# A nanobody against the helical face of a Leeia DUF2218 protein

The surface this nanobody covers on its target, a DUF2218 domain-containing protein from Leeia, is mostly helix, bordered by loops and a little strand. The target sequence may represent one domain of the protein.

Target sequence: MTIMLQSEAIVQTSEASRLLFKLCKHFARKIDVQFDERQARACFPWGGCHMQATAEDLVFRCQASSEDNLQQLQTVLQAHLELLTRKVPLTCCWSQPLDLS

Starting nanobody: EVQLVESGGGQVETGGSLRLSCQASGSISSALAMAWFRQRPGKEREFVATILIRRDTKTYGSSVKGRFTISRDNAKSTVYLQMNSLKPEDTAVYYCYALYGIVPSWGQGTQVTVSS

This is the structural model for those sequences.
Amino acid sequence: MTIMLQSEAIVQTSEASRLLFKLCKHFARKIDVQFDERQARACFPWGGCHMQATAEDLVFRCQASSEDNLQQLQTVLQAHLELLTRKVPLTCCWSQPLDLS
Amino acid sequence: EVQLVESGGGQVETGGSLRLSCQASGSISSALAMAWFRQRPGKEREFVATILIRRDTKTYGSSVKGRFTISRDNAKSTVYLQMNSLKPEDTAVYYCYALYGIVPSWGQGTQVTVSS
């Protein structure tokens, strides 16, 4: 594979560590996820996602071999984040895909 | 396992409109997301539109934004893609996508052909 696309979203939240943990516990039921309270590495069928939680931000950094695969990964993350946010949905603003090849 | 059946494709002239439908075998109100992707001749499959079901959050690919609208009818378990101001570049097989967990379900596709 010679094509690798990357996209990043930074989500401002004071609950970043809690959300990271909940997402990863859910994903670990179906995919390989290594995580702690501050960061995670998840291996989806369509690509990989590194996640980082700070006091104020939850950061997703996704990599995939095609725009189709990248969008599928982004959709899974966005849908689950919306499911986990109770009062005000957190919106992911994804950076334009960057070709890392 | 949810099955998805697309319909509404066909041939239309540049500038015309079509409405695609995707009927799901189960309730779409319990889905996390529904979406449309397309595969143009000789190209990789690409994103067209997504609707996140819980809050009706809609996202569009840059090449279709302002021309295409995704919507749903929960009572009919159906998702729609209204395609306006069609261009020859919109010629593709359009696929329905449903996400209930982590692994999505895909439809078989419906052909849209936009003639000059």

Numbering is sequential along each chain and follows no antibody scheme. No binder here has been made or assayed, so all structures and binding effects are computed.

The target's D68, Q71 and Q72 meet the nanobody framework. Further along, target Q78, A79 and E82 meet CDR2, while CDR3 reaches target F27, K30, F44 and W46. Each design makes one or two replacements in the nanobody and is compared with the parent sequence, the best one up to that point.

## 1. L52I

For the L52I variant, the predicted verdict is inconsequential. In CDR2, leucine rests against target Q78, A79 and E82, and isoleucine keeps the last two. The isomers, alike in size and hydrophobicity, seem to serve equally well. The parent sequence stands.

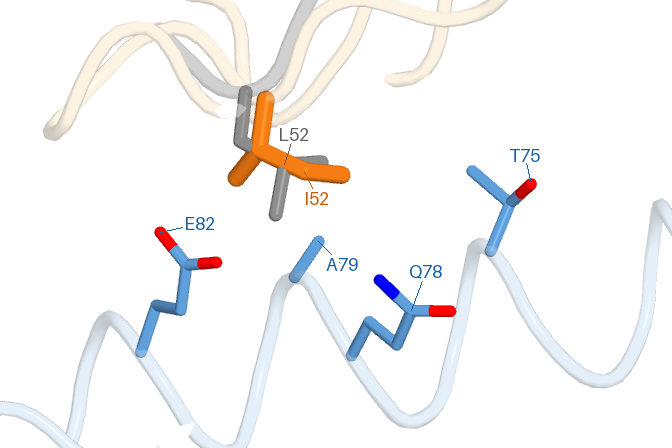
L52I beside target T75, Q78, A79 and E82, with the old side chain gray, the new one orange and target residues blue. Throughout, dashed lines are the polar contacts of just the one model drawn; only those that persist from model to model count as bonds in the text.

## 2. L52R

Introduced into this binder, L52R is a predicted setback and is not kept. Arginine forms a salt bridge with target E82 but leaves A79, which binder L32 now touches. Binder Y97 also loses target T75. An exposed ion pair may be poor compensation for uncharged packing against the helix.

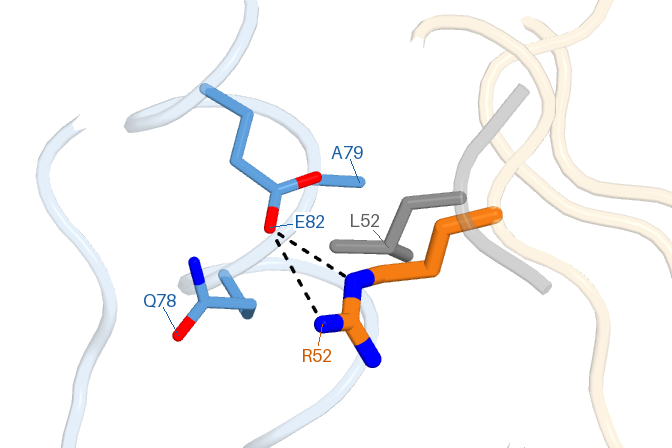
L52R with target Q78, A79 and E82.

## 3. R55E

The computed binding outlook for R55E is negative, so the parent sequence stays. This CDR2 arginine hydrogen-bonds to the backbone of target E82, T85 and R86 and lies against P89. Glutamate touches E82 and P89 but cannot donate those bonds, and its charge is probably unwelcome beside E82.

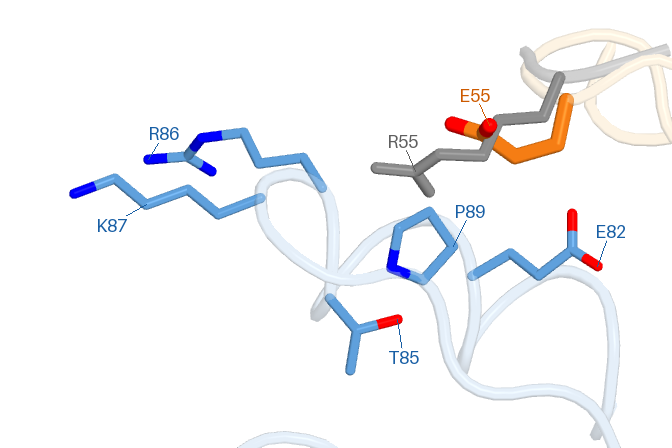
R55E with target E82, T85, R86 and P89.

## 4. R55M

The verdict on R55M is that predicted binding hardly changes, and the parent sequence is unaltered. Methionine gives up the same hydrogen bonds as glutamate and touches the same target residues, E82 and P89. The bonds therefore look dispensable, and charge becomes the likelier explanation for glutamate's penalty.

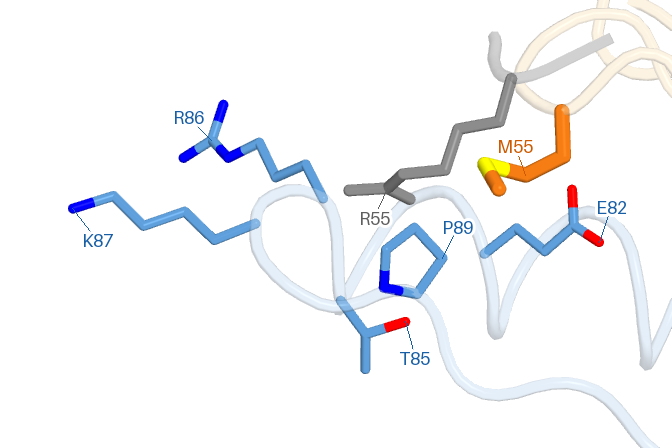
R55M with target E82, T85, R86 and P89.

## 5. T50H and L52R

Together, T50H and L52R are a large predicted setback and are discarded. In CDR2, T50 only grazes target Q71 and T75, whereas histidine presses on T75. R52 again pairs with target E82, and binder I102 loses target F44. L52R alone costs less, which suggests that the histidine adds a penalty, perhaps through crowding.

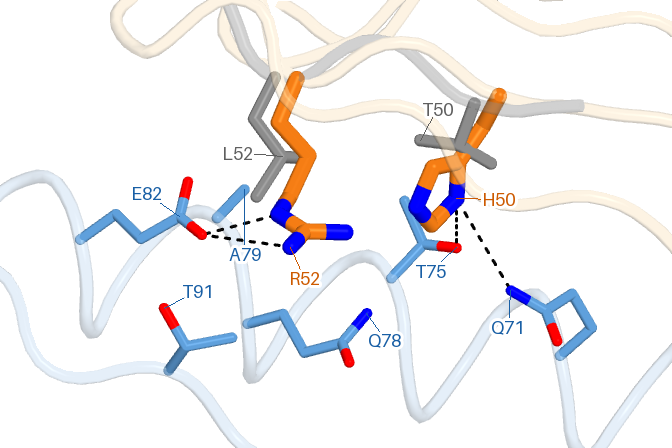
T50H and L52R with target Q71, T75, Q78, A79 and E82.

## 6. L52I and R55L

The computed outlook for L52I with R55L is positive, and this design becomes the parent sequence. I52 contacts target A79 and E82, while L55 trades arginine's backbone bonds for packing on target E82 and P89. Since L52I alone is neutral, leucine or the pairing probably supplies the gain. Methionine touches the same residues without benefit, so shape may matter as well as hydrophobicity.

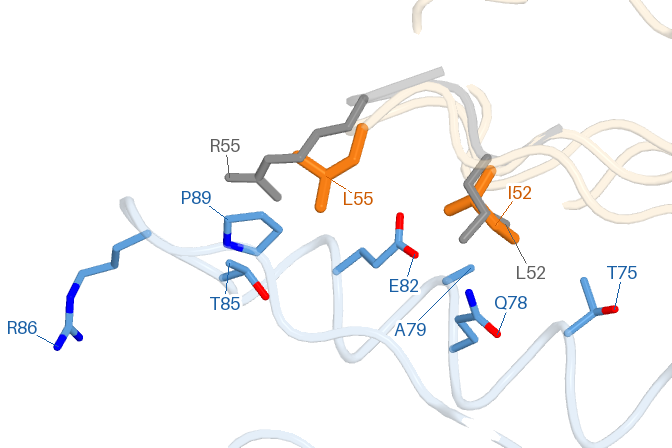
L52I and R55L with target Q78, A79, E82, T85 and P89.

## 7. G101D

For G101D, the predicted verdict is beneficial, and the replacement is carried forward. The CDR3 glycine scarcely reaches target H80. Aspartate hydrogen-bonds to target H26 and H80 and forms a salt bridge with K30. A short carboxylate appears well matched to this cluster of a lysine and two histidines.

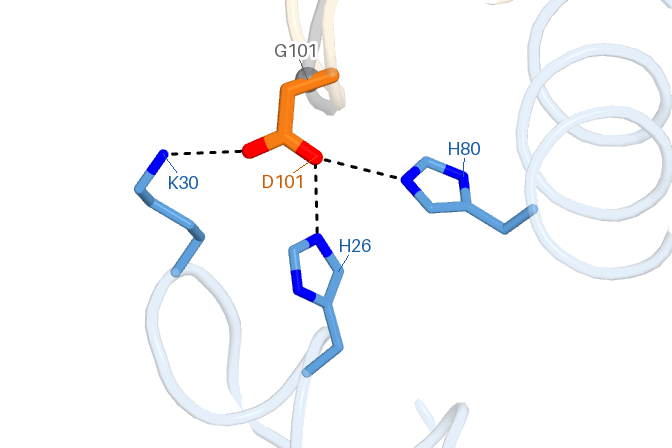
G101D with target H26, K30 and H80.

## 8. Y97F

In this binder, Y97F is expected to weaken binding and is dropped. The CDR3 tyrosine lies against target Q72 and T75, while phenylalanine keeps only Q72. Binder D101 also exchanges its bonds to target K30 and H80 for a salt bridge with R29. The hydroxyl may help seat the loop, although it makes no evident hydrogen bond to the target.

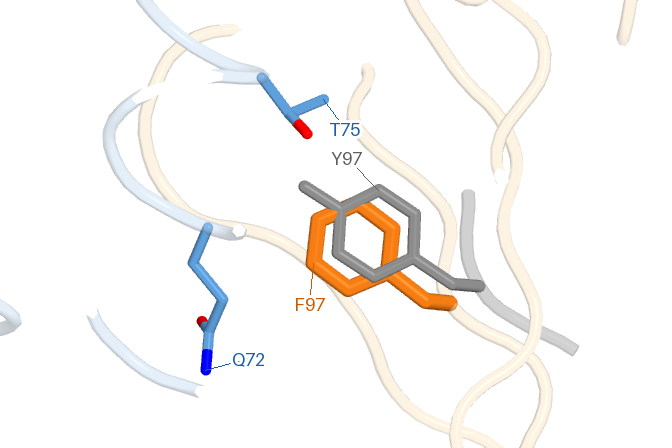
Y97F with target Q72 and T75.

## 9. T57H and P104L

The computed outlook for T57H with P104L is strongly negative, and neither is kept. In CDR2, histidine preserves threonine's hydrogen bond to target E82 and adds packing. In CDR3, leucine keeps proline's contact with target W46 and reaches Q72. However, binder I102 loses W46, F37 loses Q72, and R54 loses its bond to the target T85 backbone. The added bulk may displace neighbours, but the cost cannot be assigned to either replacement.

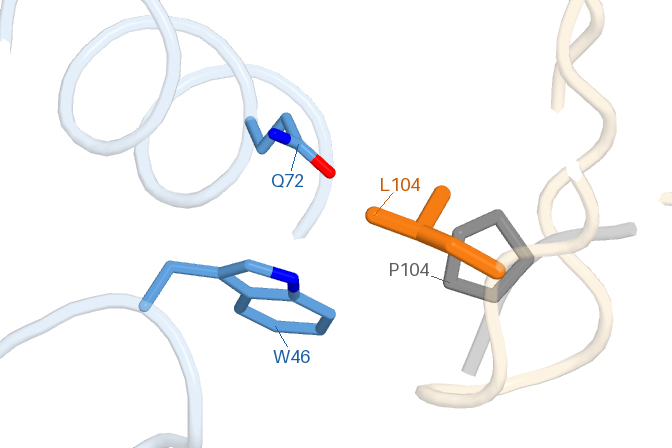
P104L with target W46 and Q72.

## 10. I52Y

The verdict on I52Y is a predicted gain, giving a new parent sequence. In the current model, isoleucine touches target Q78, A79 and E82. Tyrosine covers all three, extends to T75 and hydrogen-bonds to Q78. Its broad, uncharged ring with a polar tip plausibly suits a helix face of mixed polar and nonpolar groups.

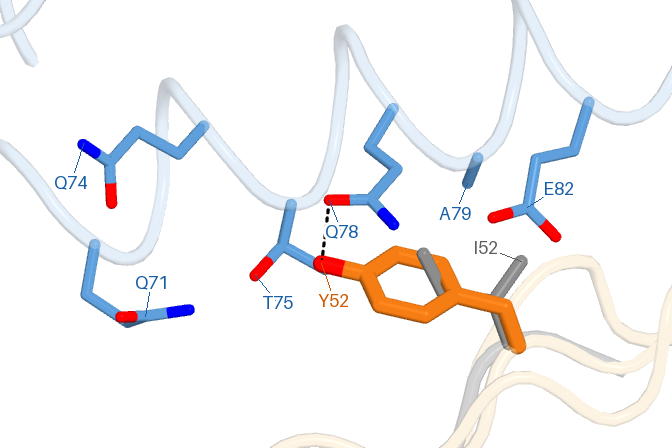
I52Y with target T75, Q78, A79 and E82.

## 11. L32T and Y97N

Introduced together, L32T and Y97N are predicted to impair binding severely and are set aside. The CDR1 leucine rests on target A79, H80 and L83, a patch threonine hardly reaches. N97 hydrogen-bonds to target Q72 but lacks tyrosine's packing on Q72 and T75. Binder Y52 also loses its bond to target Q78. Both smaller side chains surrender packing, so either could be responsible.

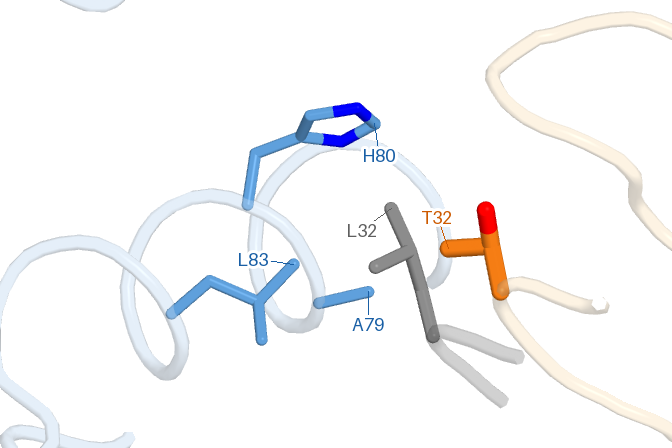
L32T with target A79, H80 and L83.

## 12. D101T

The computed outlook for D101T is negative, and aspartate stays. Threonine only brushes target H80, losing the hydrogen bonds to H26 and H80 and the salt bridge with K30. Binder R54 and L55 also lose contacts with target T85. A small hydroxyl-bearing side chain apparently cannot stand in for the carboxylate.

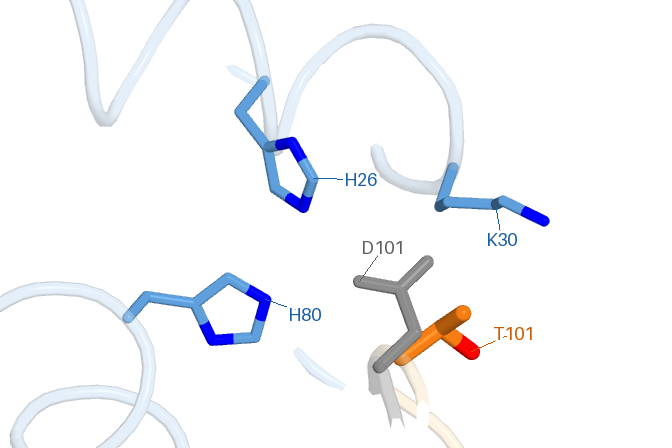
D101T with target H26, K30 and H80.

## 13. Y52S

For Y52S, the predicted verdict is strongly detrimental, so tyrosine remains. Serine hydrogen-bonds to target E82 but abandons the packing along T75, Q78, A79 and E82. Nearby, binder R54 loses contacts with target E82, L83 and T85. As with arginine at position 52, a polar link to E82 seems worth less than well-fitted coverage of the helix.

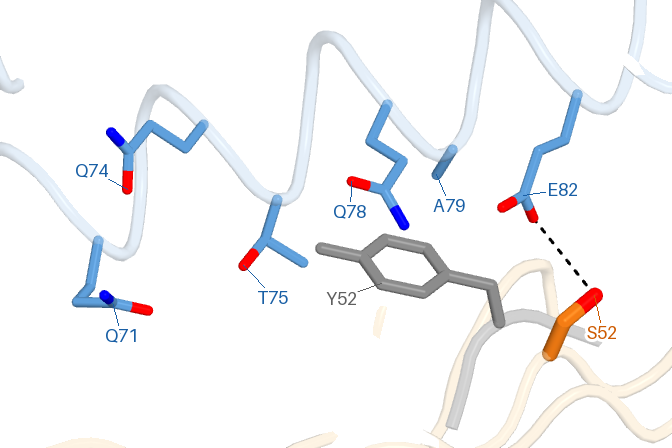
Y52S with target T75, Q78, A79 and E82.

## 14. D101H

Placed in the parent sequence, D101H is a predicted setback and is not adopted. Histidine can form hydrogen bonds, yet it makes none of aspartate's links to target H26, K30 and H80, merely skimming H80. Binder R54 also ends up near the like-charged target R86. The result supports a need for negative charge at position 101.

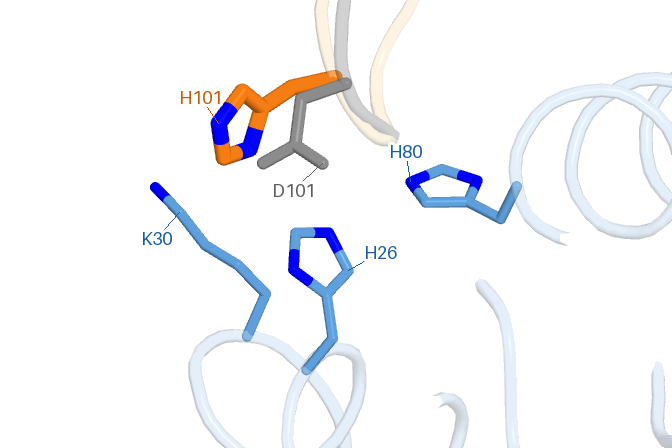
D101H with target H26, K30 and H80.

## 15. L55R

The computed outlook for the reversion L55R is negative, and leucine is retained. Arginine keeps leucine's packing on target E82, T85 and P89 and adds hydrogen bonds to T85 and R86. Meanwhile, binder Y52 loses its bond to target Q78, and R54 loses contacts with E82 and T85. Arginine seems to gain its bonds at its neighbours' expense, and this single replacement supports a contribution from leucine in design 6.

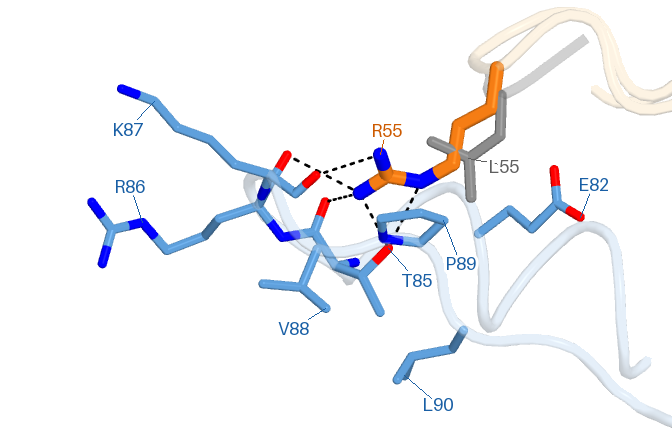
L55R with target E82, T85, R86 and P89.

## 16. L99M and D101R

The verdict on L99M with D101R is a large predicted loss, and both are discarded. In CDR3, methionine touches target T75 and V76 just as leucine does. R101 forfeits aspartate's bonds to target H26, K30 and H80 and brings positive charge toward the lysine. The other replacements of D101 make charge reversal a likely contributor, though the share of L99M is unknown.

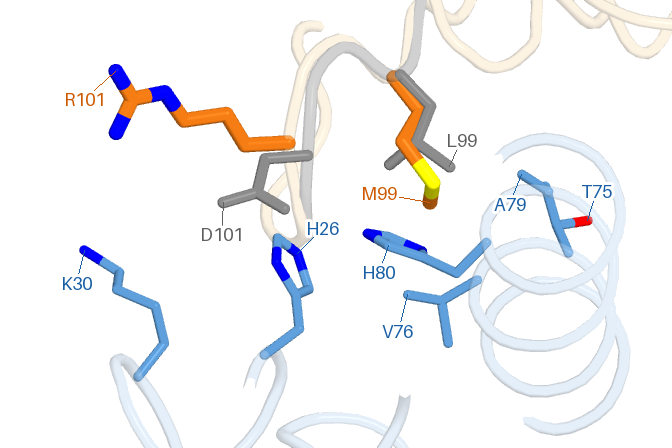
L99M and D101R with target H26, K30, T75, V76 and H80.

## 17. P104F

In this binder, P104F is a major predicted setback, so proline stays. Phenylalanine keeps target W46 and adds Q72, T75 and V76, but binder Y97 loses T75 and I102 loses W46. The latter loss also accompanies leucine in design 9. A larger residue may compete with its CDR3 neighbours, and removing proline may loosen the loop.

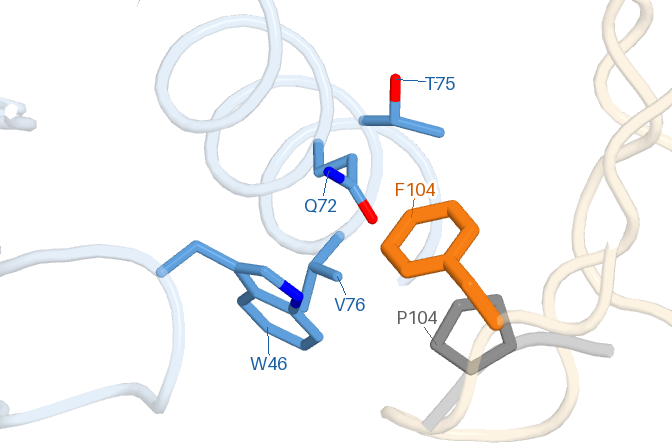
P104F with target W46, Q72, T75 and V76.

## 18. A33Q and T50V

The computed outlook for A33Q with T50V is strongly negative, and the pair is rejected. In CDR1, glutamine packs against target A79, which alanine only grazes. Valine loses threonine's faint contact with target Q71 and T75. Framework R45 and F47 lose packing on target D68 and Q71, respectively, and binder Y52 loses its bond to Q78. The binder may have shifted, but the contacts do not show which replacement is responsible.

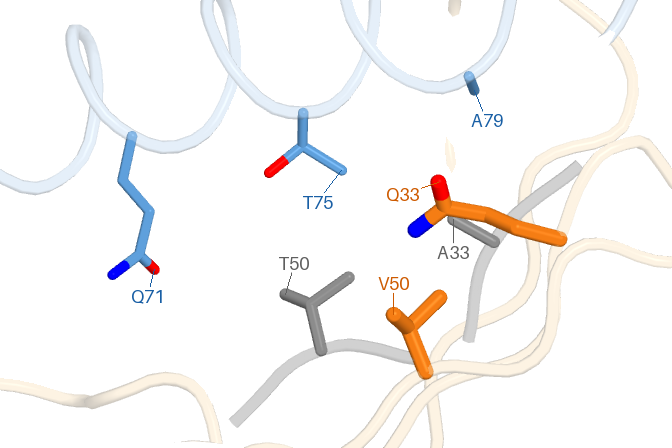
A33Q and T50V with target Q71, T75 and A79.

## 19. Y97L

For Y97L, the predicted verdict is detrimental, and tyrosine is kept. Leucine makes only glancing contact with target Q72 and none with T75. Phenylalanine and asparagine also miss T75, which suggests that spanning both residues takes tyrosine's full length.

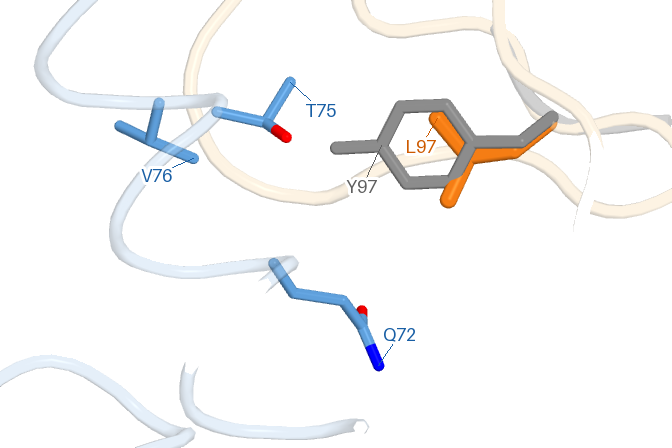
Y97L with target Q72, T75 and V76.

## What the predictions favor

The best design overall is design 10, carrying L52Y, R55L and G101D relative to the start. Its predicted binding is far better than the starting nanobody's, and its interface is modelled with confidence.

Final sequence: EVQLVESGGGQVETGGSLRLSCQASGSISSALAMAWFRQRPGKEREFVATIYIRLDTKTYGSSVKGRFTISRDNAKSTVYLQMNSLKPEDTAVYYCYALYDIVPSWGQGTQVTVSS

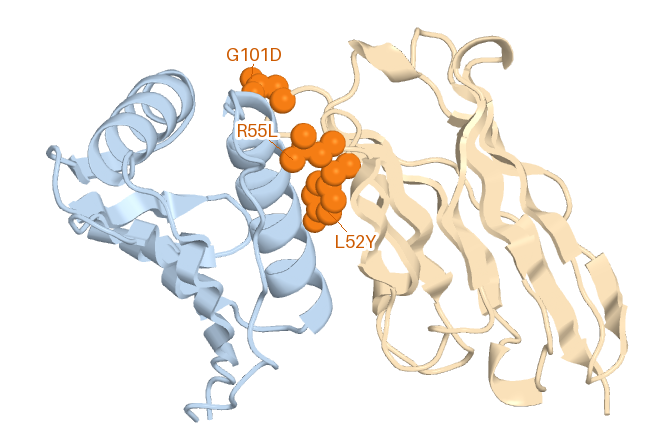
The final complex, with the target pale blue, the binder pale orange and side chains that differ from the start as orange spheres.

The predictions favor broad, uncharged packing along the target helix from T75 to E82, best supplied among the residues tried by tyrosine at binder position 52. They favor leucine at 55 against target E82, T85 and P89, aspartate at 101 facing target H26, K30 and H80, and tyrosine at 97 across target Q72 and T75. Proline at 104 suits target W46 and appears to leave room for binder I102, which packs against target F27, K30 and W46.

Binder L32 and L99 add hydrophobic packing on the same helix, R54 and T57 add hydrogen bonds, and framework F37, R45 and F47 cover target D68, Q71 and Q72. None of these is varied alone, so their individual importance is uncertain.

The models disfavor arginine or a small side chain at 52, either charge at 55, loss of the carboxylate at 101, shorter residues at 97, and bulk at 104 and possibly 50. Across this surface, they tend to reward new contacts only when the neighbouring residues keep theirs.